The target is an SMI1/KNR4 family protein from Micrococcaceae. Its binding site consists of strand residues flanked by loops and helices.

Target sequence: MDSVVATAIDVLNAVRMPLGPGLSTTELANVEHEFGIEFSPDHAQLLSLVTPMGPGWADWRGDPNGIHERLSWPLDGVLYDVEHNAFWPNIWGPRPNDMATALRVGRESMQSVPTLIPLYAHRYVLAAPASEESSVFSVYQTEVIYYGRNIAAYFAAEFLGQPDSKPPIQIDFWSDLAQGRWL

Starting 64-residue minibinder: MSKVEEILEKVEEYKKNVEKNHKAIRQEIIAAQDEELQEVRDALKLSFIAAMSSIDKIIEILSQ

Computed backbone of the complex, before any changes:
């Protein structure tokens, strides 16, 4: 067991989080196939050992429509701000005058952005292959918070009030938003 | 219009005001380029996300 995953589980146990049985290898593969995602190694290992339970946790066994909605949340939030809050990063080129075209360009531009996988509430883990450790971000529209370099650091921040003091790992687009670029 | 619909409209207006006020404060902090305001900027993001999440829950309840 990876030391990150061991530490993450220690945090959940320290706060007595309800934990269900981990996903089997078959269950994990079925989830990845059904939703077109690839869990980072630490995220996959965590889910193979435990499934945290209760309000706010992604429910990989019981709520496929909820998972689809949560997977679309980061894109939908960015497009909401394109439409309602004049969000337009200069790396997308000149903003089209027509709203339908701007939304289409925004959607197309987001296809190259690292994928985020829901974890807890509005917190998301980078999908593979973004890094060996998967940073955790909170995402609401284009307000993005870097929550931890990995899942263990994030759980310590969220559940123990112990923010990650190490320098953030830089992840294209998401770290830019967390630092206030293009806002 | 039903009372539920009236309250939903007011909550949606409240949400828009929270968004507007957040954006205005954020813009002033970014424009200031003052390192002493970084903790305020971080706290403002946390406050916004928490407020918007709570308002979204209220809207969900009213829309059932």
């Amino acid at each position: 067991m990876d030391s990150v995953v061991a530490t993450a589980i220690d945090v959940l146990n320290a706060v007595r989080m309800p934990l269900g049985p981990g996903l089997s290898t078959t269950e994990l593969a079925n989830v990845e196939h059904e939703f077109g995602i690839e869990f980072s190694p630490d995220h996959a290992q965590l889910l193979s050992l435990v499934t945290p339970m209760g309000p706010g946790w992604a429910d990989w066994r019981g709520d496929p429509n909820g998972i689809h909605e949560r997977l679309s949340w980061p894109l939908d939030g960015v497009l909401y701000d394109v439409e309602h809050n004049a969000f337009w990063p200069n790396i997308w080129g000149p903003r089209p005058n027509d709203m339908a075209t701007a939304l289409r360009v925004g959607r197309e531009s987001m296809q190259s952005v690292p994928t985020l996988i829901p974890l807890y509430a509005h917190r998301y883990v980078l999908a593979a292959p973004a890094s060996e450790e998967s940073s955790v971000f909170s995402v609401y529209q284009t307000e993005v918070i870097y929550y931890g370099r990995n899942i263990a650091a994030y759980f310590a921040a969220e559940f123990l009030g112990q923010p990650d003091s190490k320098p953030p790992i830089q992840i294209d687009f998401w770290s830019d938003l967390a630092q206030g670029r293009w806002l | 219009m039903s009372k539920v619909e009236e309250i939903l409209e007011k909550v949606e207006e409240y949400k828009k005001n929270v968004e507007k006020n957040h954006k205005a404060i954020r813009q002033e902090i970014i424009a200031a380029q003052d390192e002493e305001l970084q903790e305020v900027r971080d706290a403002l993001k946390l406050s916004f996300i928490a407020a918007m999440s709570s308002i979204d829950k209220i809207i969900e309840i009213l829309s059932q």

The binder's second helix lies against target Tyr140, Glu143 and Ile145, while its first reaches Tyr80, Glu143 and Leu183. Throughout, residues numbered above 64 are the target's, and the rest are the binder's. All structures, and all gains or losses in binding, are computed rather than measured.

## Step 1: His22 and Ile49

We mutate histidine 22 to lysine and isoleucine 49 to threonine. His22 hydrogen-bonds to Glu143, and Ile49 rests against Tyr140 and Ile145. Predicted binding is greatly reduced. Lys22 forms a salt bridge with Glu143, but Thr49 retains only Ile145, so lost hydrophobic packing may outweigh the new charge pair.

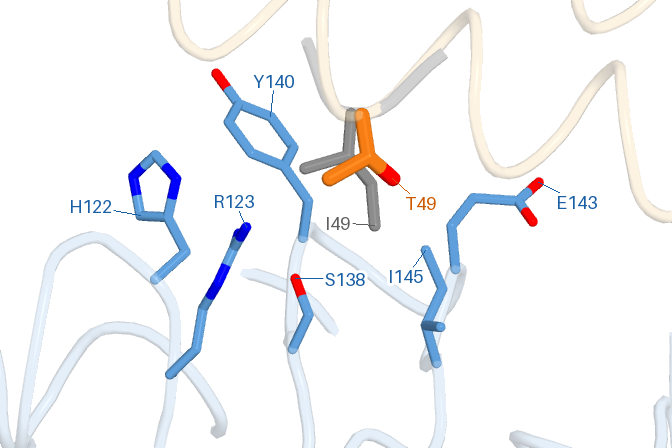
Isoleucine 49 to threonine near Tyr140 and Ile145, with the old side chain gray, the new one orange and target residues blue. These views use one predicted model apiece and draw its polar contacts as dashes; a bond that most other predictions lack is treated as absent in the text.

## Step 2: Leu46, Phe48 and Ser53

The mutations are leucine 46 to glutamate, phenylalanine 48 to leucine and serine 53 to glutamate. The originals contact Ile145, Glu143 and His122, respectively. This is predicted to destabilize the complex severely. No reliable pose emerges, perhaps because acids replace neutral residues along a largely hydrophobic face.

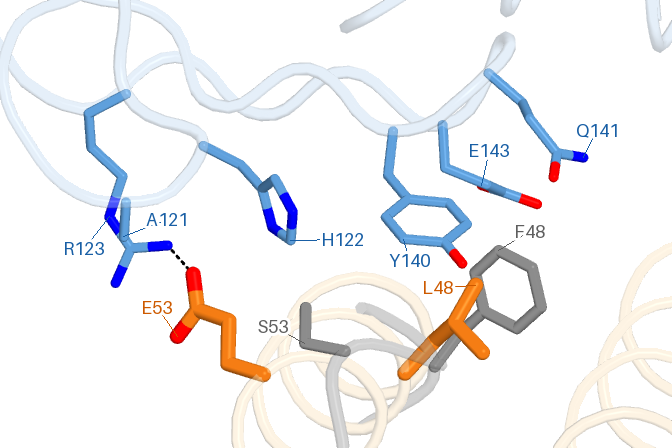
Phenylalanine 48 to leucine and serine 53 to glutamate, with target His122, Tyr140 and Glu143.

## Step 3: Lys23, Phe48 and Met52

Next come lysine 23 to isoleucine, phenylalanine 48 to histidine and methionine 52 to histidine. Lys23 grazes Asn85, Phe48 lies against Glu143, and Met52 against Tyr140. Affinity is expected to fall sharply. The binder cannot be placed with confidence; polar histidines may be poor substitutes for nonpolar packing.

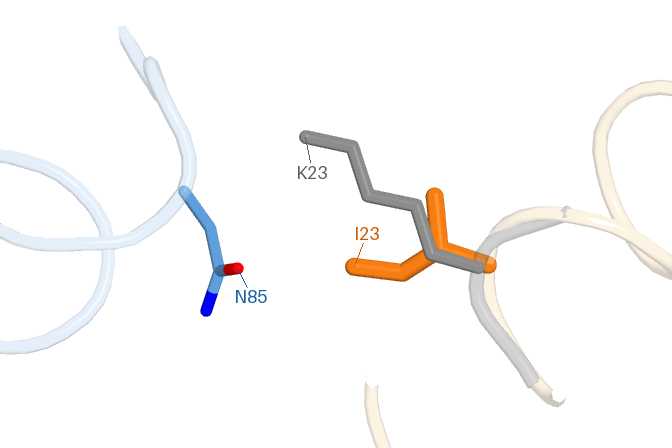
Lysine 23 to isoleucine near target Asn85, with the variant laid onto the earlier pose.

## Step 4: Phe48, Ile49 and Met52

We change phenylalanine 48 to tryptophan, isoleucine 49 to serine and methionine 52 to tyrosine. Together the originals cover Tyr140, Glu143 and Ile145. Predicted binding is much weaker. The pose is uncertain, but bulkier rings around a small polar residue plausibly spoil the fit.

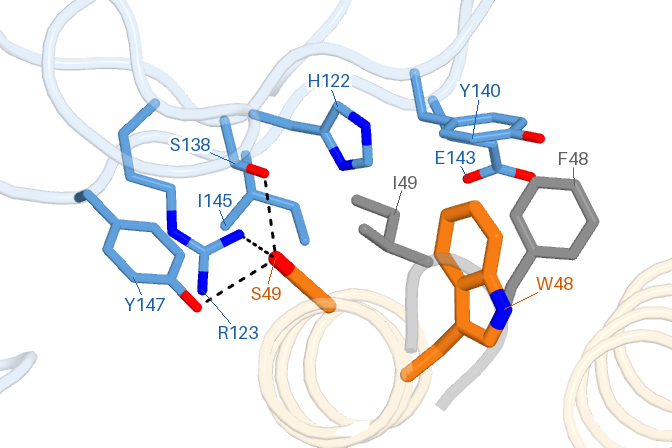
Isoleucine 49 to serine and phenylalanine 48 to tryptophan, with target Tyr140, Glu143 and Ile145.

## Step 5: Glu19, Leu46 and Met52

This step takes glutamate 19 to methionine, leucine 46 to isoleucine and methionine 52 to valine. Glu19 hydrogen-bonds to Tyr80, Leu46 touches Ile145, and Met52 touches Tyr140. A large loss of affinity is expected. Ile46 and Val52 keep those partners, but Met19 moves to Tyr140, which also meets Phe48 and bonds to Lys15 instead of Asp56. This suggests the binder has shifted into a poorer position.

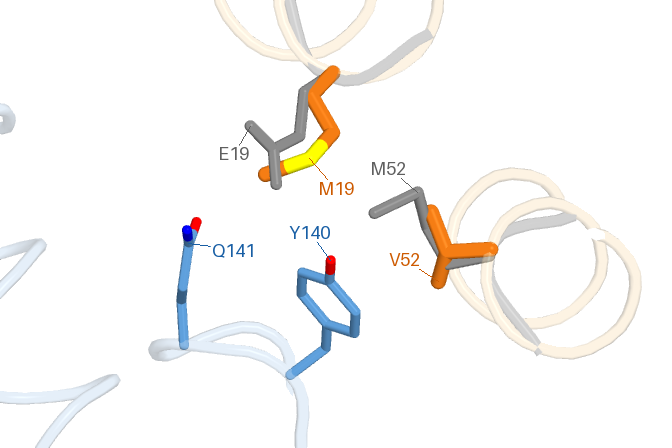
Glutamate 19 to methionine and methionine 52 to valine near target Tyr140 and Gln141, with the old binder laid onto the new pose.

## Step 6: Glu19

The sole mutation is glutamate 19 to tyrosine, replacing the partner of Tyr80. Predicted binding is reduced. Tyr19 leans on Asn85 and hydrogen-bonds to it, which apparently does not make up for leaving Tyr80.

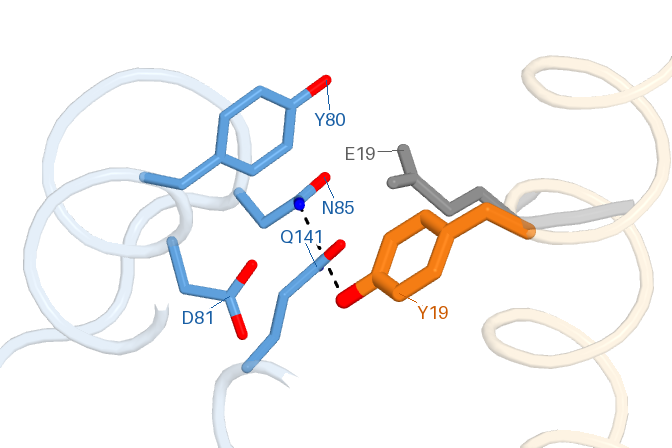
Glutamate 19 to tyrosine, with target Tyr80, Asp81, Asn85 and Gln141.

## Step 7: Lys45, Phe48 and Asp56

We mutate lysine 45 to arginine, phenylalanine 48 to tyrosine and aspartate 56 to glutamine. Lys45 hydrogen-bonds to the backbone of Val144 and Ala178, Phe48 touches Glu143, and Asp56 bonds to Tyr140. The set is predicted to destabilize the complex strongly. There is no dependable pose, though arginine's broad head may not fit where lysine's amine does.

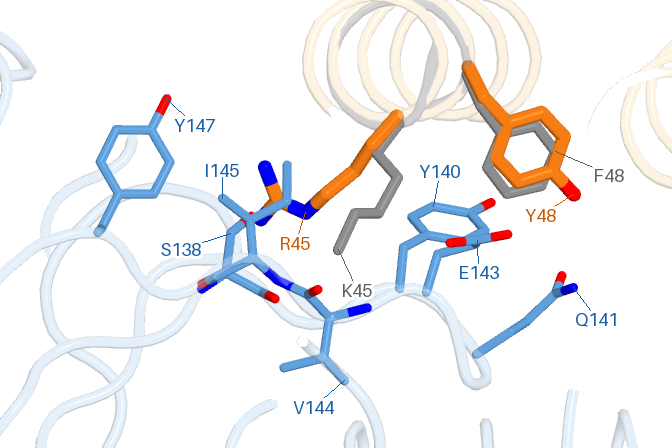
Lysine 45 to arginine and phenylalanine 48 to tyrosine near target Glu143, Val144 and Ile145, with the variant laid onto the earlier pose.

## Step 8: His22

Here we change histidine 22 to phenylalanine. The histidine both touches Glu143 and hydrogen-bonds to it. The mutation is expected to enhance affinity, and this becomes the best design so far. Phe22 keeps the packing without the bond. Nearby, Glu19 gains a hydrogen bond to Asn85, while Lys23 pairs with Asp81 and bonds to Gln141. The nonpolar ring probably seats the first helix better.

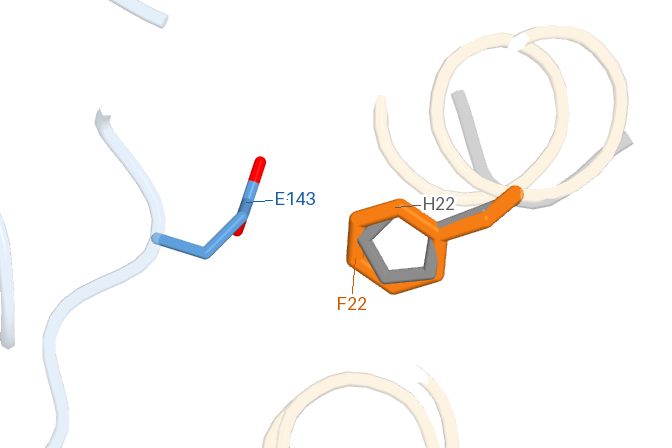
Histidine 22 to phenylalanine beside target Glu143.

## Step 9: Glu19 and Ser53

With Phe22 carried forward, we take glutamate 19 to aspartate and serine 53 to aspartate. Glu19 hydrogen-bonds to Tyr80, Asn85 and Gln141, and Ser53 to His122. Predicted binding drops steeply. Asp19 keeps only the Asn85 bond, Asp53 forms a salt bridge with Arg123, and Arg41 loses the Gln179 backbone. Partly burying a charge at 53 could be costly, but neither mutation is tested alone.

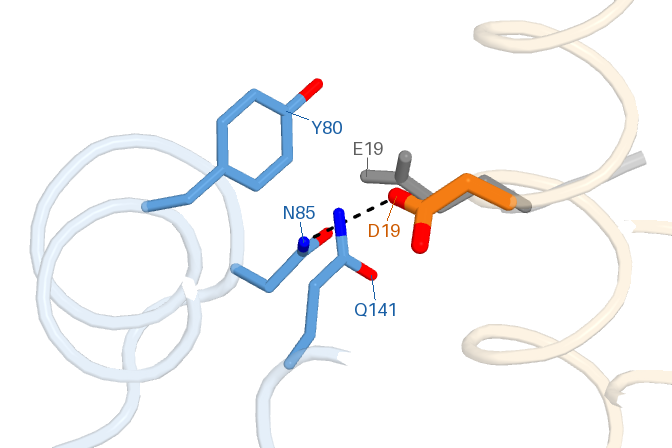
Glutamate 19 to aspartate, with target Tyr80, Asn85 and Gln141.

## Step 10: Lys45 and Asp56

The mutations are lysine 45 to phenylalanine and aspartate 56 to alanine. Lys45 bonds to the target backbone, and Asp56 to Tyr140. Affinity is expected to be far lower. No convincing pose results, and neither new side chain could supply those hydrogen bonds.

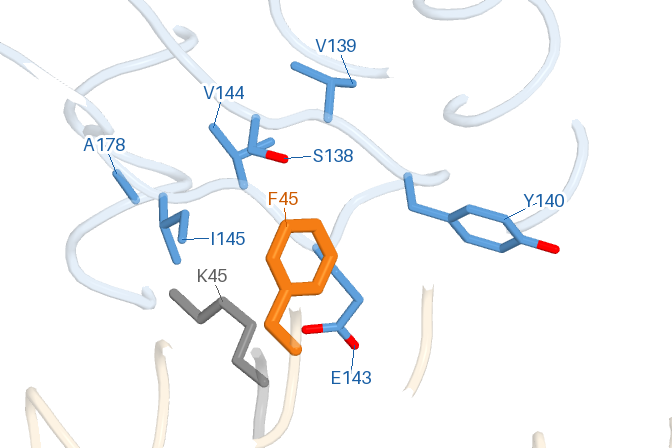
Lysine 45 to phenylalanine, with target Glu143, Val144, Ile145 and Ala178.

## Step 11: Ser47 and Ile49

We change serine 47 to alanine and isoleucine 49 to aspartate. Ser47 has no consistent partner, whereas Ile49 sits among Tyr140, Glu143 and Ile145. The complex is predicted to be greatly destabilized. Its geometry is unresolved, but a carboxylate in a hydrophobic patch beside Glu143 is the likelier cause.

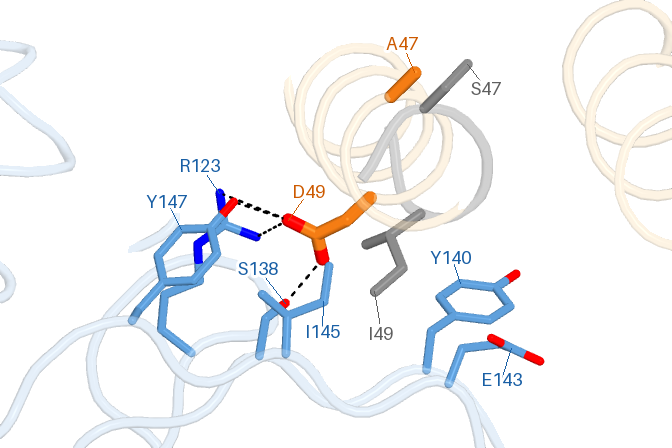
Isoleucine 49 to aspartate and serine 47 to alanine, with target Tyr140, Glu143 and Ile145.

## Step 12: Lys45 and Met52

This step combines lysine 45 to phenylalanine with methionine 52 to valine. Lys45 reaches across Glu143 and Ile145 to the backbone, and Met52 touches Tyr140. Predicted binding is again much reduced, with no trustworthy pose. Since Asp56 is intact this time, suspicion falls on losing the lysine, although valine may contribute.

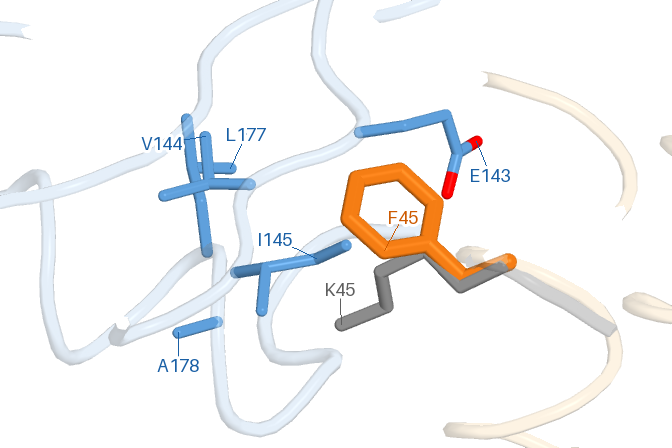
Lysine 45 to phenylalanine near target Val144 and Ala178, with the variant laid onto the earlier pose.

## Step 13: Lys45 and Asp56

Now we mutate lysine 45 to methionine and aspartate 56 to asparagine, again replacing the partners of the backbone and Tyr140. This is expected to reduce affinity greatly. The binder finds no clear placement. Both replacements roughly preserve shape, which suggests that one or both charged groups matter.

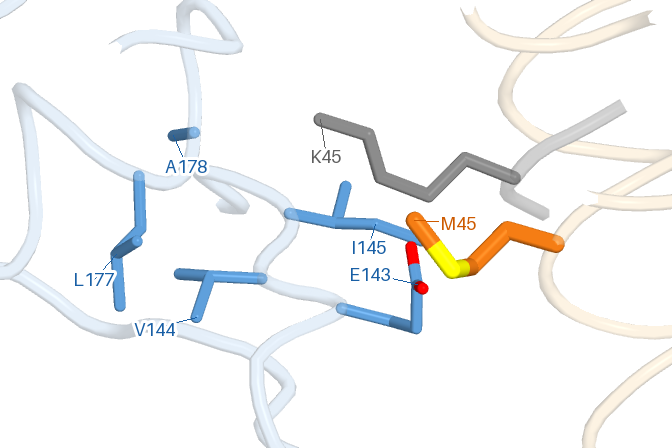
Lysine 45 to methionine, with target Glu143, Val144 and Ala178.

## Step 14: Asp56

Aspartate 56 to serine alters only the residue that hydrogen-bonds to Tyr140. Predicted binding is reduced. Ser56 makes no lasting contact, and Glu19 loses Tyr80 and Asn85, although Lys23 picks up Asn85 and Leu46 meets Tyr147. Serine is probably too short to hold this end of the helix against Tyr140.

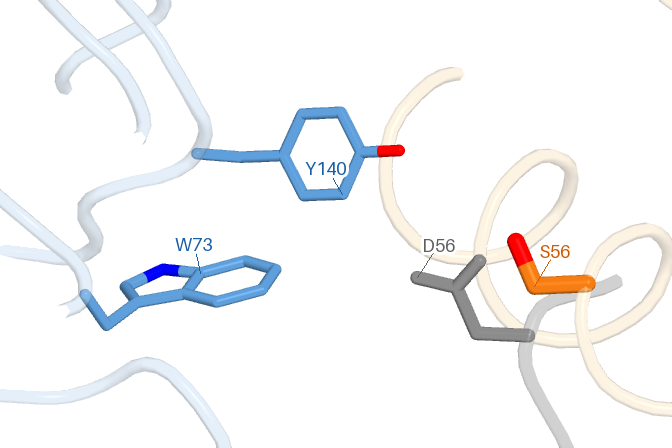
Aspartate 56 to serine, with target Trp73 and Tyr140.

## Step 15: Gln27, Arg41 and Asp42

We take glutamine 27 to asparagine, arginine 41 to tyrosine and aspartate 42 to glutamine. Gln27 brushes Leu183, Arg41 bonds to the Gln179 backbone, and Asp42 has no regular partner. Together they are predicted to stabilize the complex, and all three join the best design so far. Tyr41 hydrogen-bonds to Glu143, Gln42 just reaches Ala178, and Asn27 has no persistent contact. The new bond may help, as may removing an acid near an acidic site.

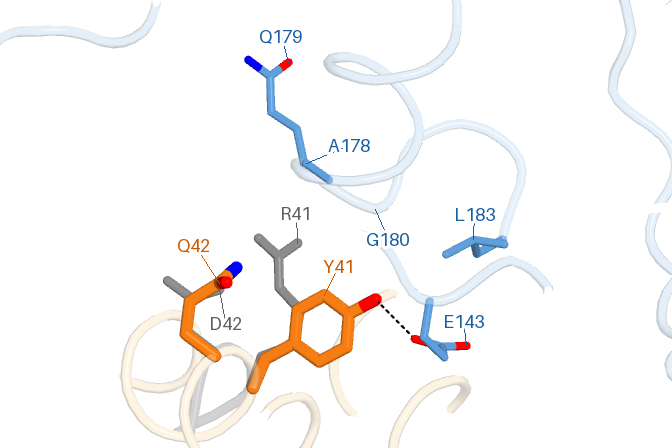
Arginine 41 to tyrosine and aspartate 42 to glutamine, with target Glu143, Ala178 and Gln179.

## Step 16: Tyr41, Leu46 and Phe48

The mutations are tyrosine 41 to isoleucine, leucine 46 to phenylalanine and phenylalanine 48 to methionine. Tyr41 and Phe48 contact Glu143, and Leu46 contacts Ile145. Expected affinity falls a long way. Phe46 spans Ile145 and Tyr147, and Met48 still touches Glu143, but Ile41 disengages. Glu19 also loses Tyr80, and Lys23 loses Gln141. Removing the rings around Glu143 may loosen both helices' hold.

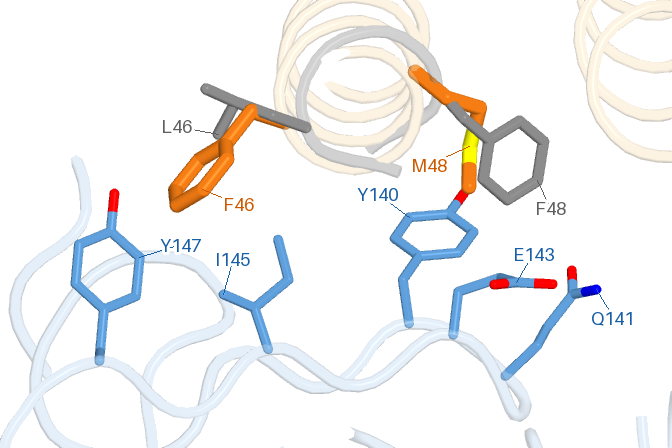
Leucine 46 to phenylalanine and phenylalanine 48 to methionine, with target Glu143, Ile145 and Tyr147.

## Step 17: Glu19 and Arg26

We change glutamate 19 to aspartate and arginine 26 to lysine. Glu19 bonds to Tyr80, Asn85 and Gln141, while Arg26 pairs with Glu143 and touches Leu183. Predicted binding is improved, and both mutations are kept. Asp19 gives up Tyr80 and remains near the like-charged Asp81. Lys26 preserves the salt bridge, bonds to Thr142 and lies against Trp182. Asn27 and Gln38 gain backbone hydrogen bonds, while Lys45 loses Ile145, Ile49 loses Tyr140 and Ser53 loses His122. A closer fit against the target's loops may explain the gain. Asp19 also appears in step 9, so it may be tolerated rather than helpful.

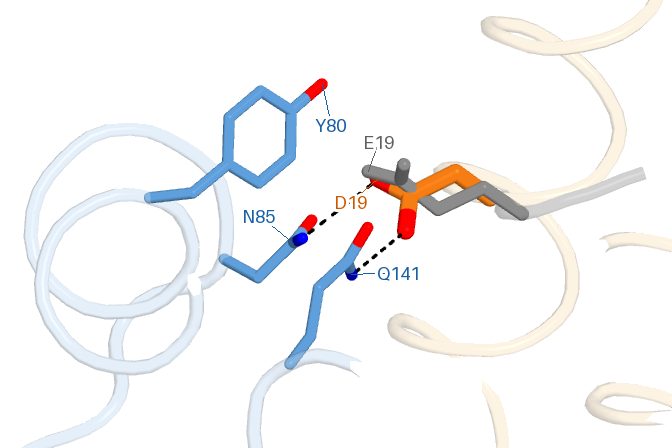
Glutamate 19 to aspartate beside target Tyr80, Asn85 and Gln141.

## What this target wants

The best design overall comes from step 17. It carries Asp19, Phe22, Lys26, Asn27, Tyr41 and Gln42, has a confidently modelled interface, and is predicted to bind far better than the start.

Final sequence: MSKVEEILEKVEEYKKNVDKNFKAIKNEIIAAQDEELQEVYQALKLSFIAAMSSIDKIIEILSQ

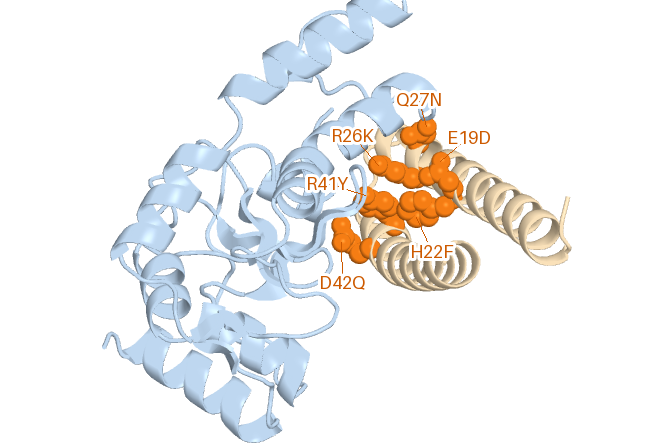
The whole final complex, with the target pale blue, the binder pale orange and side chains that differ from the start as orange spheres.

The predictions favor surrounding target Glu143 with aromatic rings at binder positions 22, 41 and 48 and lysines at 23 and 26. Of these, only Phe22 has its benefit isolated. They also favor nonpolar side chains at 46, 49 and 52 over Ile145 and Tyr140, a lysine at 45 reaching the backbone of Val144 and Ala178, an aspartate at 56 for Tyr140, and an acid at 19 for Asn85 and Gln141.

They disfavor tyrosine at 19 and serine at 56. On the weaker evidence of combined mutations, they also argue against replacing Lys45 or Phe48, placing polar residues at 49, and adding acids at 46 or 53.